Binder design against a MazG-like helical surface

The site on this NTP pyrophosphohydrolase MazG-like domain-containing protein from Bacillota poses a problem of mixed chemistry. Its helices set aliphatic and aromatic side chains among acidic and basic ones, so a binder has to cover greasy surface without stranding a charge away from water.

Target sequence: MDGKTTIKYLQNFIRQKDYHPELLKDYFLKLTEEVGELSRAMRKGLKAPNPQEIKGTVDEELWDVIYYAIAIANLYDIDLEQVIKVKSRMNESRYPSPVVFEENR

Starting minibinder, 86 residues: SEEERDLAAVLAFLQDDRKARRLFEQLFNRMQDQFRQGVSQAEIMRRAEAWIERATSDPIARRALRVLAPILLGLIVPLEEKLRNQ

This is the structural model for those sequences.
Amino acid sequence: MDGKTTIKYLQNFIRQKDYHPELLKDYFLKLTEEVGELSRAMRKGLKAPNPQEIKGTVDEELWDVIYYAIAIANLYDIDLEQVIKVKSRMNESRYPSPVVFEENR
Amino acid sequence: SEEERDLAAVLAFLQDDRKARRLFEQLFNRMQDQFRQGVSQAEIMRRAEAWIERATSDPIARRALRVLAPILLGLIVPLEEKLRNQ
């Protein structure tokens, strides 16, 4: 392990910890709830004061949104890193930019 | 735009009303059960529309549930097919 937390690592980690395809509707509801919590934290400007005190902040709620999005991707066996590569190419044609996505870093 | 109104209705519906969440769960469970019983997707959608009209008179809830129904079926079908093949 090179010490980086990758999308592939997160998909595997979350799949080992939390994989219940029969609970699809619960994952969907949690995702929508966490988007609501994120919105509330952003409106109140609740940014974490340090990396260890994230409860109720934009920092925590943003991770919770990401967590449930990845959990859902796992239910469908979606390889998010592959999806990111494909989508990044599509966006380069639609939204030209000097920043280029580097697939093999 | 019409898509922006649909999104706003879905978000309002899901975030602010426990009764709305119960309606969501009922719609999901009905569609899932009907798919498991072999009901065609077109018939599941017809039944969902009829059920939505009976289940609530709230126009915001109706709009949200009508947007959600094809989305939920699109989530249910591939997952149920995957699970049958395991």

All structures and outcomes here are a structural model's predictions, plausible but untested by experiment. Each trial modifies the best design so far, the incumbent, and is judged against it.

1. F28Y+L83M adds a hydroxyl to a ring on binder helix 2 and puts a more flexible side chain on helix 4. The start has no reliable placement on the target, so neither old residue has assignable contacts. The pair is computed to be unfavorable. It also lacks a settled pose, leaving the result unexplained.

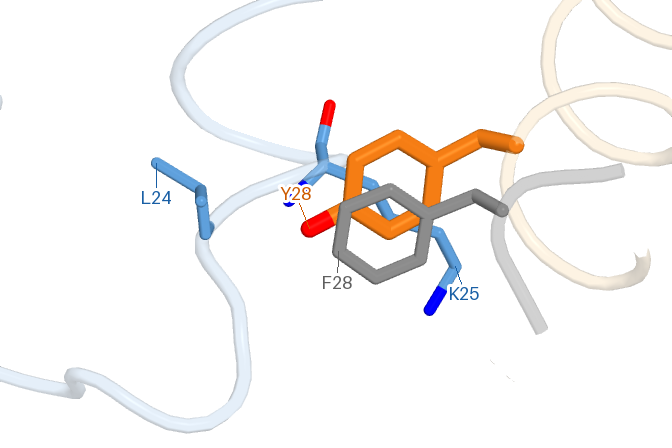
Binder F28Y near target L24 and K25, with the old side chain gray, the new one orange and target residues blue. These views use one predicted model apiece and draw its polar contacts as dashes; the description keeps to bonds found in a majority of the models.

2. L75V shortens a leucine on binder helix 4 whose contacts are likewise undefined. This is computed to be unfavorable, and no dependable interface emerges to show why.

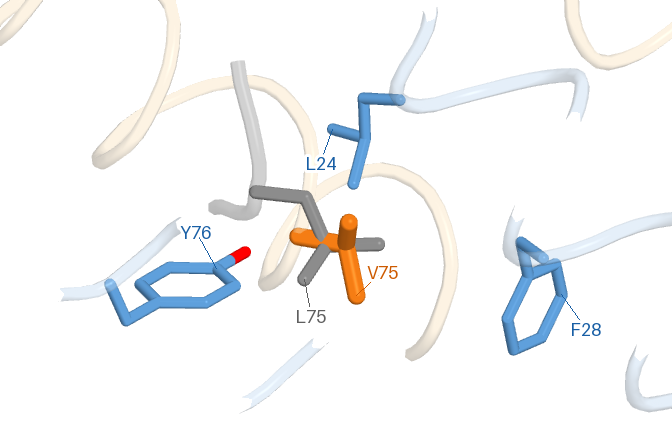
Binder L75V beside target L24, F28 and Y76.

3. N29D+L72I turns an amide into an acid on binder helix 2 and moves a side-chain branch on helix 4, again with no known prior contacts. The combination is computed to be favorable and becomes the incumbent. There is now a defined pose, in which binder D29 forms a salt bridge with target K25 while binder I72 has no steady partner. The charge pair may help locate the binder, although neither replacement is tested alone.

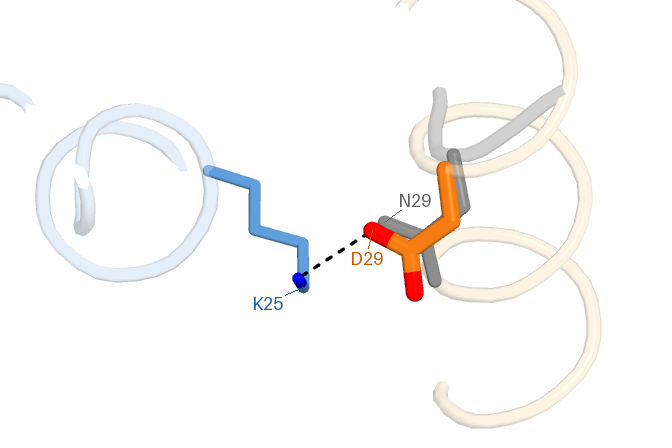
Binder N29D with target K25.

4. L79V+L83F changes two leucines on binder helix 4: L79 rests against target P21, L24 and Y76, and L83 against target P21. The result is computed to be strongly unfavorable, and the pose becomes uncertain. Valine may fall short of the patch, or phenylalanine may crowd its edge.

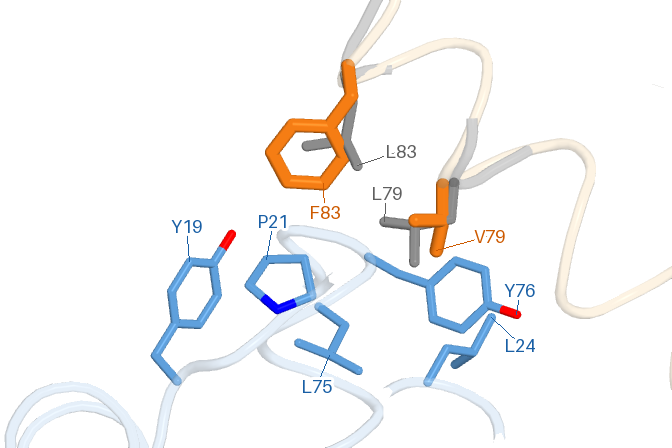
Binder L79V+L83F among target Y19, P21, L24, L75 and Y76.

5. K82H replaces a binder helix 4 lysine that lies against target Y76 and D77 and forms a salt bridge with the latter. Histidine is computed to be unfavorable. It keeps both neighbors but offers D77 a hydrogen bond in place of the bridge. Since histidine is mostly neutral, the lost charge is the likely cost.

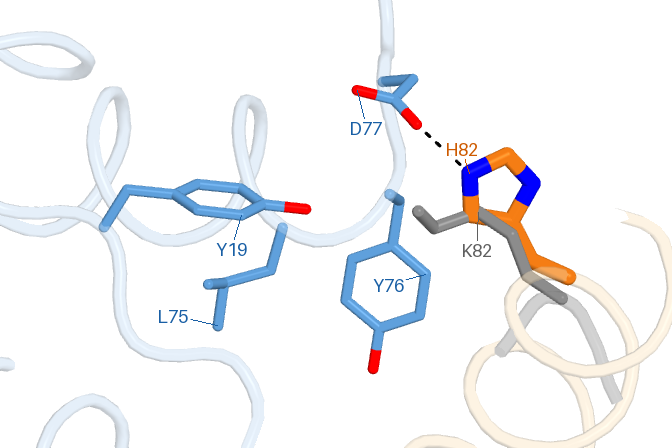
Binder K82H near target Y19, L75, Y76 and D77.

6. F28E+L75P alters binder F28, which contacts target L24 and K25, and binder L75, which meets target F28 and makes a backbone hydrogen bond to target Y76. Together they are computed to be strongly unfavorable, with no trustworthy pose. A carboxylate is a poor substitute for a packed ring, and proline can distort a helix, so either could be responsible.

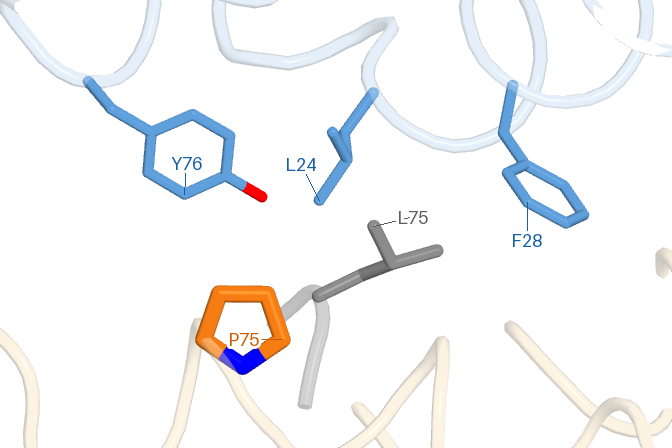
Binder L75P, laid onto the earlier design's pose, with target L24, F28 and Y76.

7. R21H+L75I changes the binder helix 2 arginine that pairs with target E33, along with the leucine against target F28. This variant is computed to be markedly unfavorable and cannot be placed reliably. Histidine probably gives up the salt bridge, while isoleucine, branched nearer the backbone, may meet the ring less well.

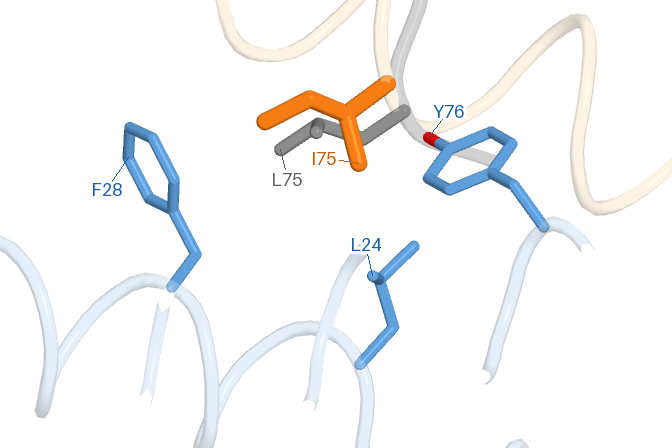
Binder L75I beside target L24, F28 and Y76.

8. D17K+L79M reverses a charge on binder helix 2 that has no steady partner, and replaces the leucine touching target P21, L24 and Y76. The outcome is computed to be unfavorable. Binder K17 only grazes target E33, while binder M79 keeps target L24 and Y76 but trades target P21 for target L75. The altered packing may cost more than the lysine returns.

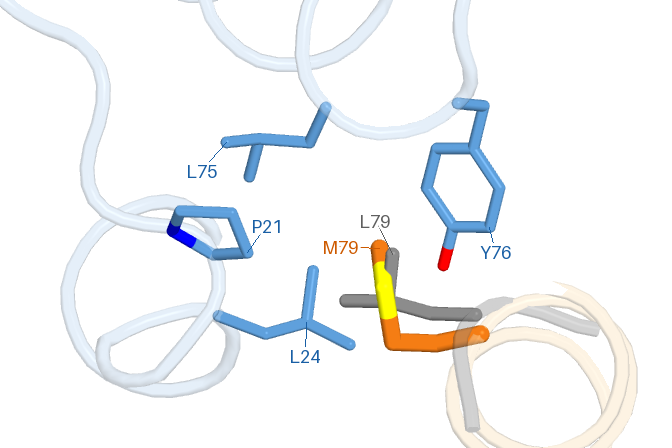
Binder L79M among target P21, L24, L75 and Y76.

9. F24L substitutes leucine for a binder helix 2 ring that lies on target F28 and L29. This single replacement is computed to be strongly favorable and is carried forward. Binder L24 contacts target T32 instead, and helix 1 engages: binder L14 meets target V35, and binder Q15 touches target S39 and makes a backbone hydrogen bond to target R40. Binder E25 escapes the like charge of target D26, though binder L68 and I71 lose target F28. The smaller side chain apparently lets the whole binder reseat.

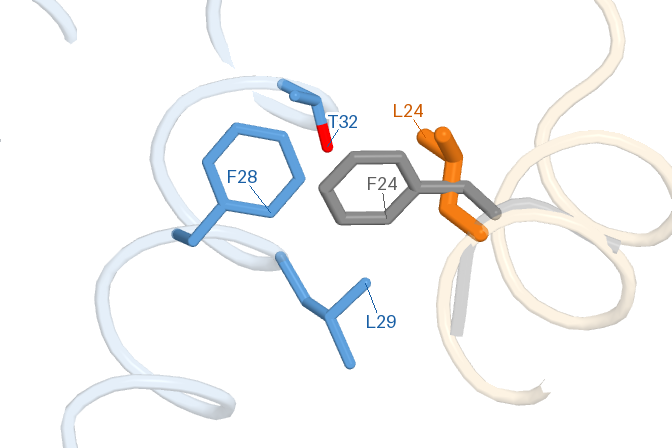
Binder F24L with target F28, L29 and T32, the old binder laid onto the new pose.

10. F28A+L75M removes the binder ring now touching target L24, K25 and F28, and changes the leucine against target F28 and Y76. The pair is computed to be strongly unfavorable, and the pose is no longer defined. Alanine would plausibly leave a gap, though methionine may share the blame.

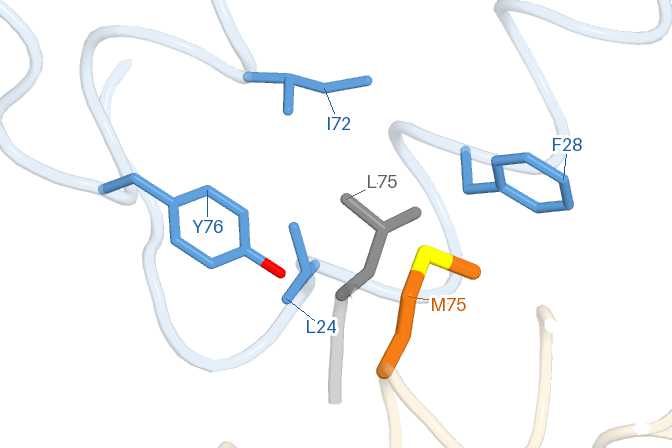
Binder L75M near target L24, F28, I72 and Y76.

11. Q34E+L79E puts acids at binder Q34, a helix 2 residue without a steady contact, and binder L79, which nestles among target P21, L24, L75 and Y76. The effect is computed to be heavily unfavorable, with no credible docking. Burying a charge in that nonpolar cluster is the more likely cause.

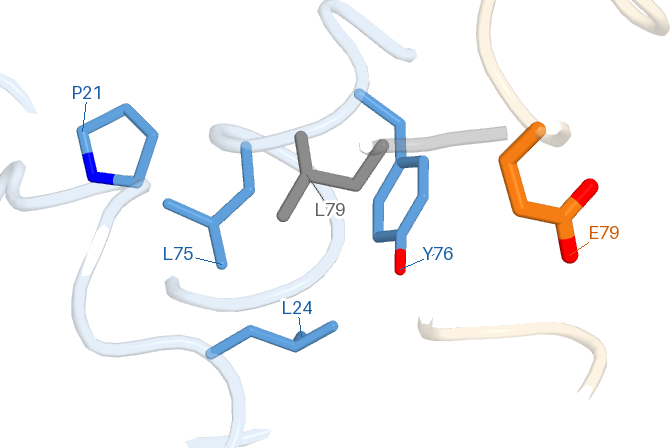
Binder L79E, laid onto the earlier design's pose, with target P21, L24, L75 and Y76.

12. P78F+K82H replaces the binder helix 4 proline against target Y76, and the lysine that pairs with target D77 and hydrogen bonds to the backbone of target L75. These are computed to be strongly unfavorable, leaving the placement uncertain. Histidine was already a liability alone, and a bulky ring may compound it.

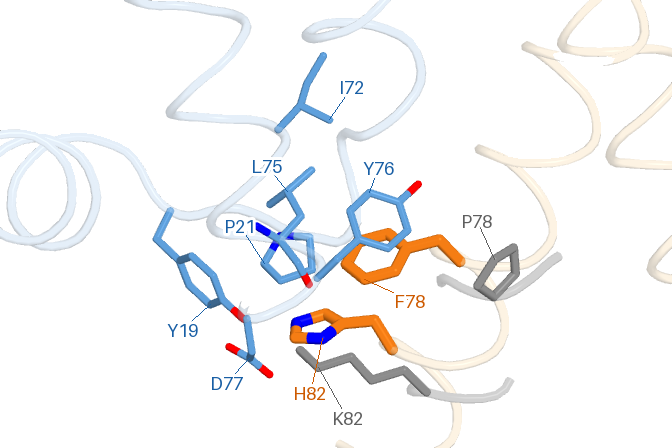
Binder P78F+K82H, laid onto the earlier design's pose, with target residues including L75, Y76 and D77.

13. P78M changes only that binder proline on target Y76. Methionine is computed to be strongly unfavorable, and no reliable pose remains. Proline's compact ring, or the shape it imposes on the helix, probably suits this spot better than a larger side chain.

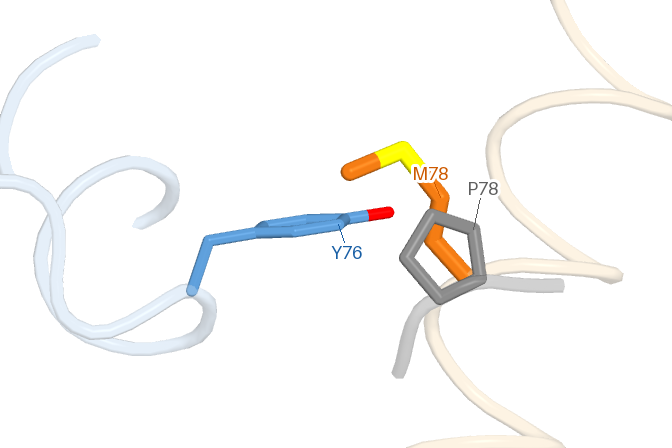
Binder P78M beside target Y76.

14. D17K+L68F acts on binder D17, which now pairs with target R40 but sits near the like charge of target E37, and on binder L68 in helix 4, now without a steady contact. The pair is computed to be favorable and joins the incumbent. Binder K17 bridges to target E33 and E37, and binder F68 covers target F28 and T32. Binder L14 and Q15 gain target G36, Q15 leaves target S39, and binder L24 reaches target F28. Both charge matching and added packing probably help. The contrast with trial 8 could reflect the reseated binder or the different accompanying replacement.

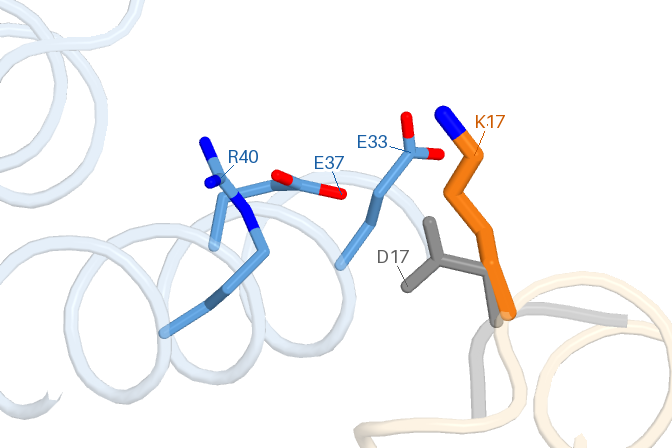
Binder D17K with target E33, E37 and R40.

15. L14M+F28D changes the binder helix 1 leucine lying over target T32, V35 and G36, and the ring against target L24, K25 and F28. The variant is computed to be strongly unfavorable and has no settled pose. Aspartate cannot supply the ring's nonpolar surface, a likely reason, although the methionine's part is unresolved.

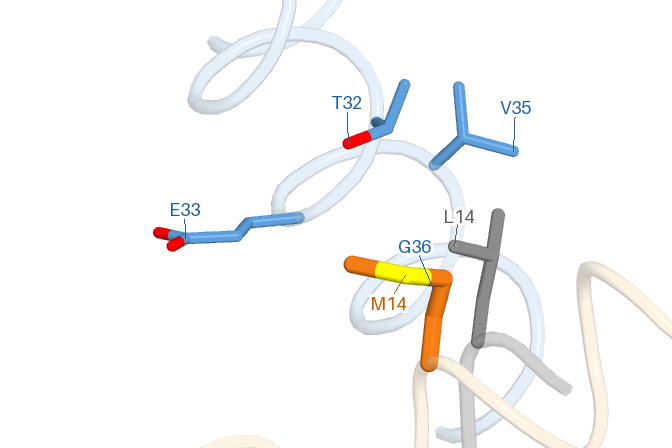
Binder L14M near target T32, E33, V35 and G36.

16. E25I+L75M replaces binder E25 on helix 2, which lies along target K25 and L29 and pairs with that lysine, and binder L75, which contacts target L24, F28 and Y76. This is computed to be unfavorable. Binder I25 retains only target L29. Binder M75 trades packing against target Y76 for target I72 but keeps its backbone hydrogen bond. Either the lost salt bridge or the shifted packing could account for it.

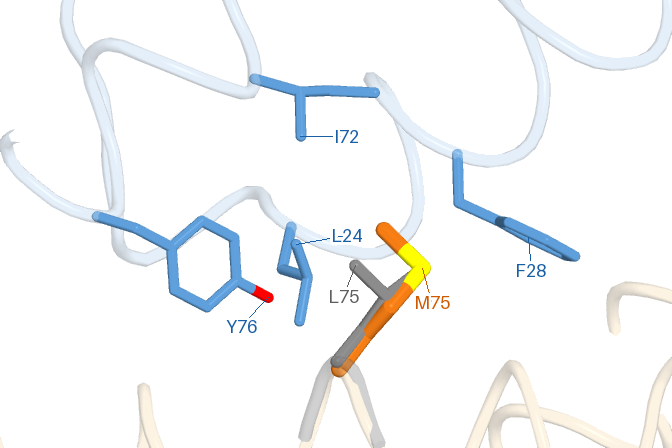
Binder L75M among target L24, F28, I72 and Y76.

17. L11N+R21D alters two lightly engaged binder residues: L11 on helix 1 brushes target V35 and S39, and R21 skims target D26, L29 and E33. The combination is computed to be unfavorable. Binder N11 hydrogen bonds to target S39, but binder D21 sits close to target E33. Binder L14 also loses target G36, and binder K17 its bridge to target E37. Repulsion between the acids plausibly outweighs the new bond.

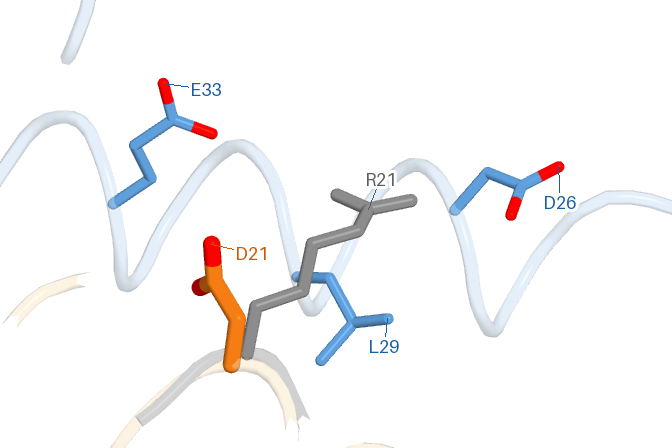
Binder R21D with target D26, L29 and E33.

The best design overall comes from trial 14 and carries D17K+F24L+N29D+L68F+L72I. It is computed to be strongly favorable relative to the start, with a confidently predicted interface.

Final sequence: SEEERDLAAVLAFLQDKRKARRLLEQLFDRMQDQFRQGVSQAEIMRRAEAWIERATSDPIARRALRVFAPIILGLIVPLEEKLRNQ

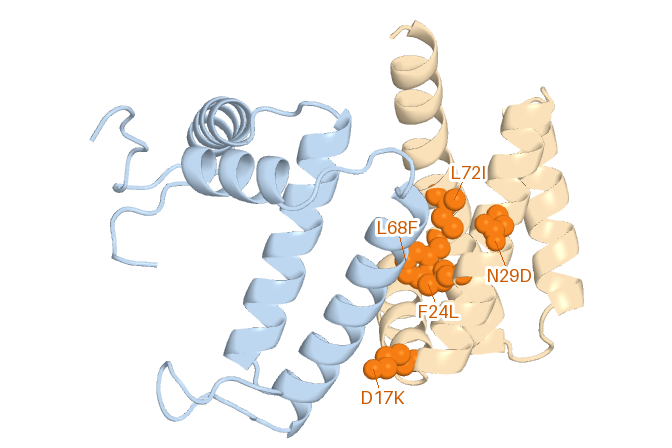
The final complex, with the target pale blue, the binder pale orange and side chains that differ from the start as orange spheres.

The predictions favor a closely fitted nonpolar core. Binder L24, F28, F68, I72 and L75 gather around target F28. Binder P78, L79 and L83 cover the patch formed by target P21, L24, L75 and Y76, while binder L14 and Q15 hold the region around target G36. Single replacements support leucine over phenylalanine at binder position 24, leucine over valine at 75, proline over methionine at 78 and lysine over histidine at 82. The case for binder F28 and L79 rests on their contacts and on paired replacements.

Around that core, the predictions favor complementary charges: binder K17 for target E33 and E37, binder E25 and D29 for target K25, and binder K82 for target D77. They argue against putting acids in the core, reshaping its leucines at binder positions 75 and 79, giving up these salt bridges, or bringing a negative charge close to target E33.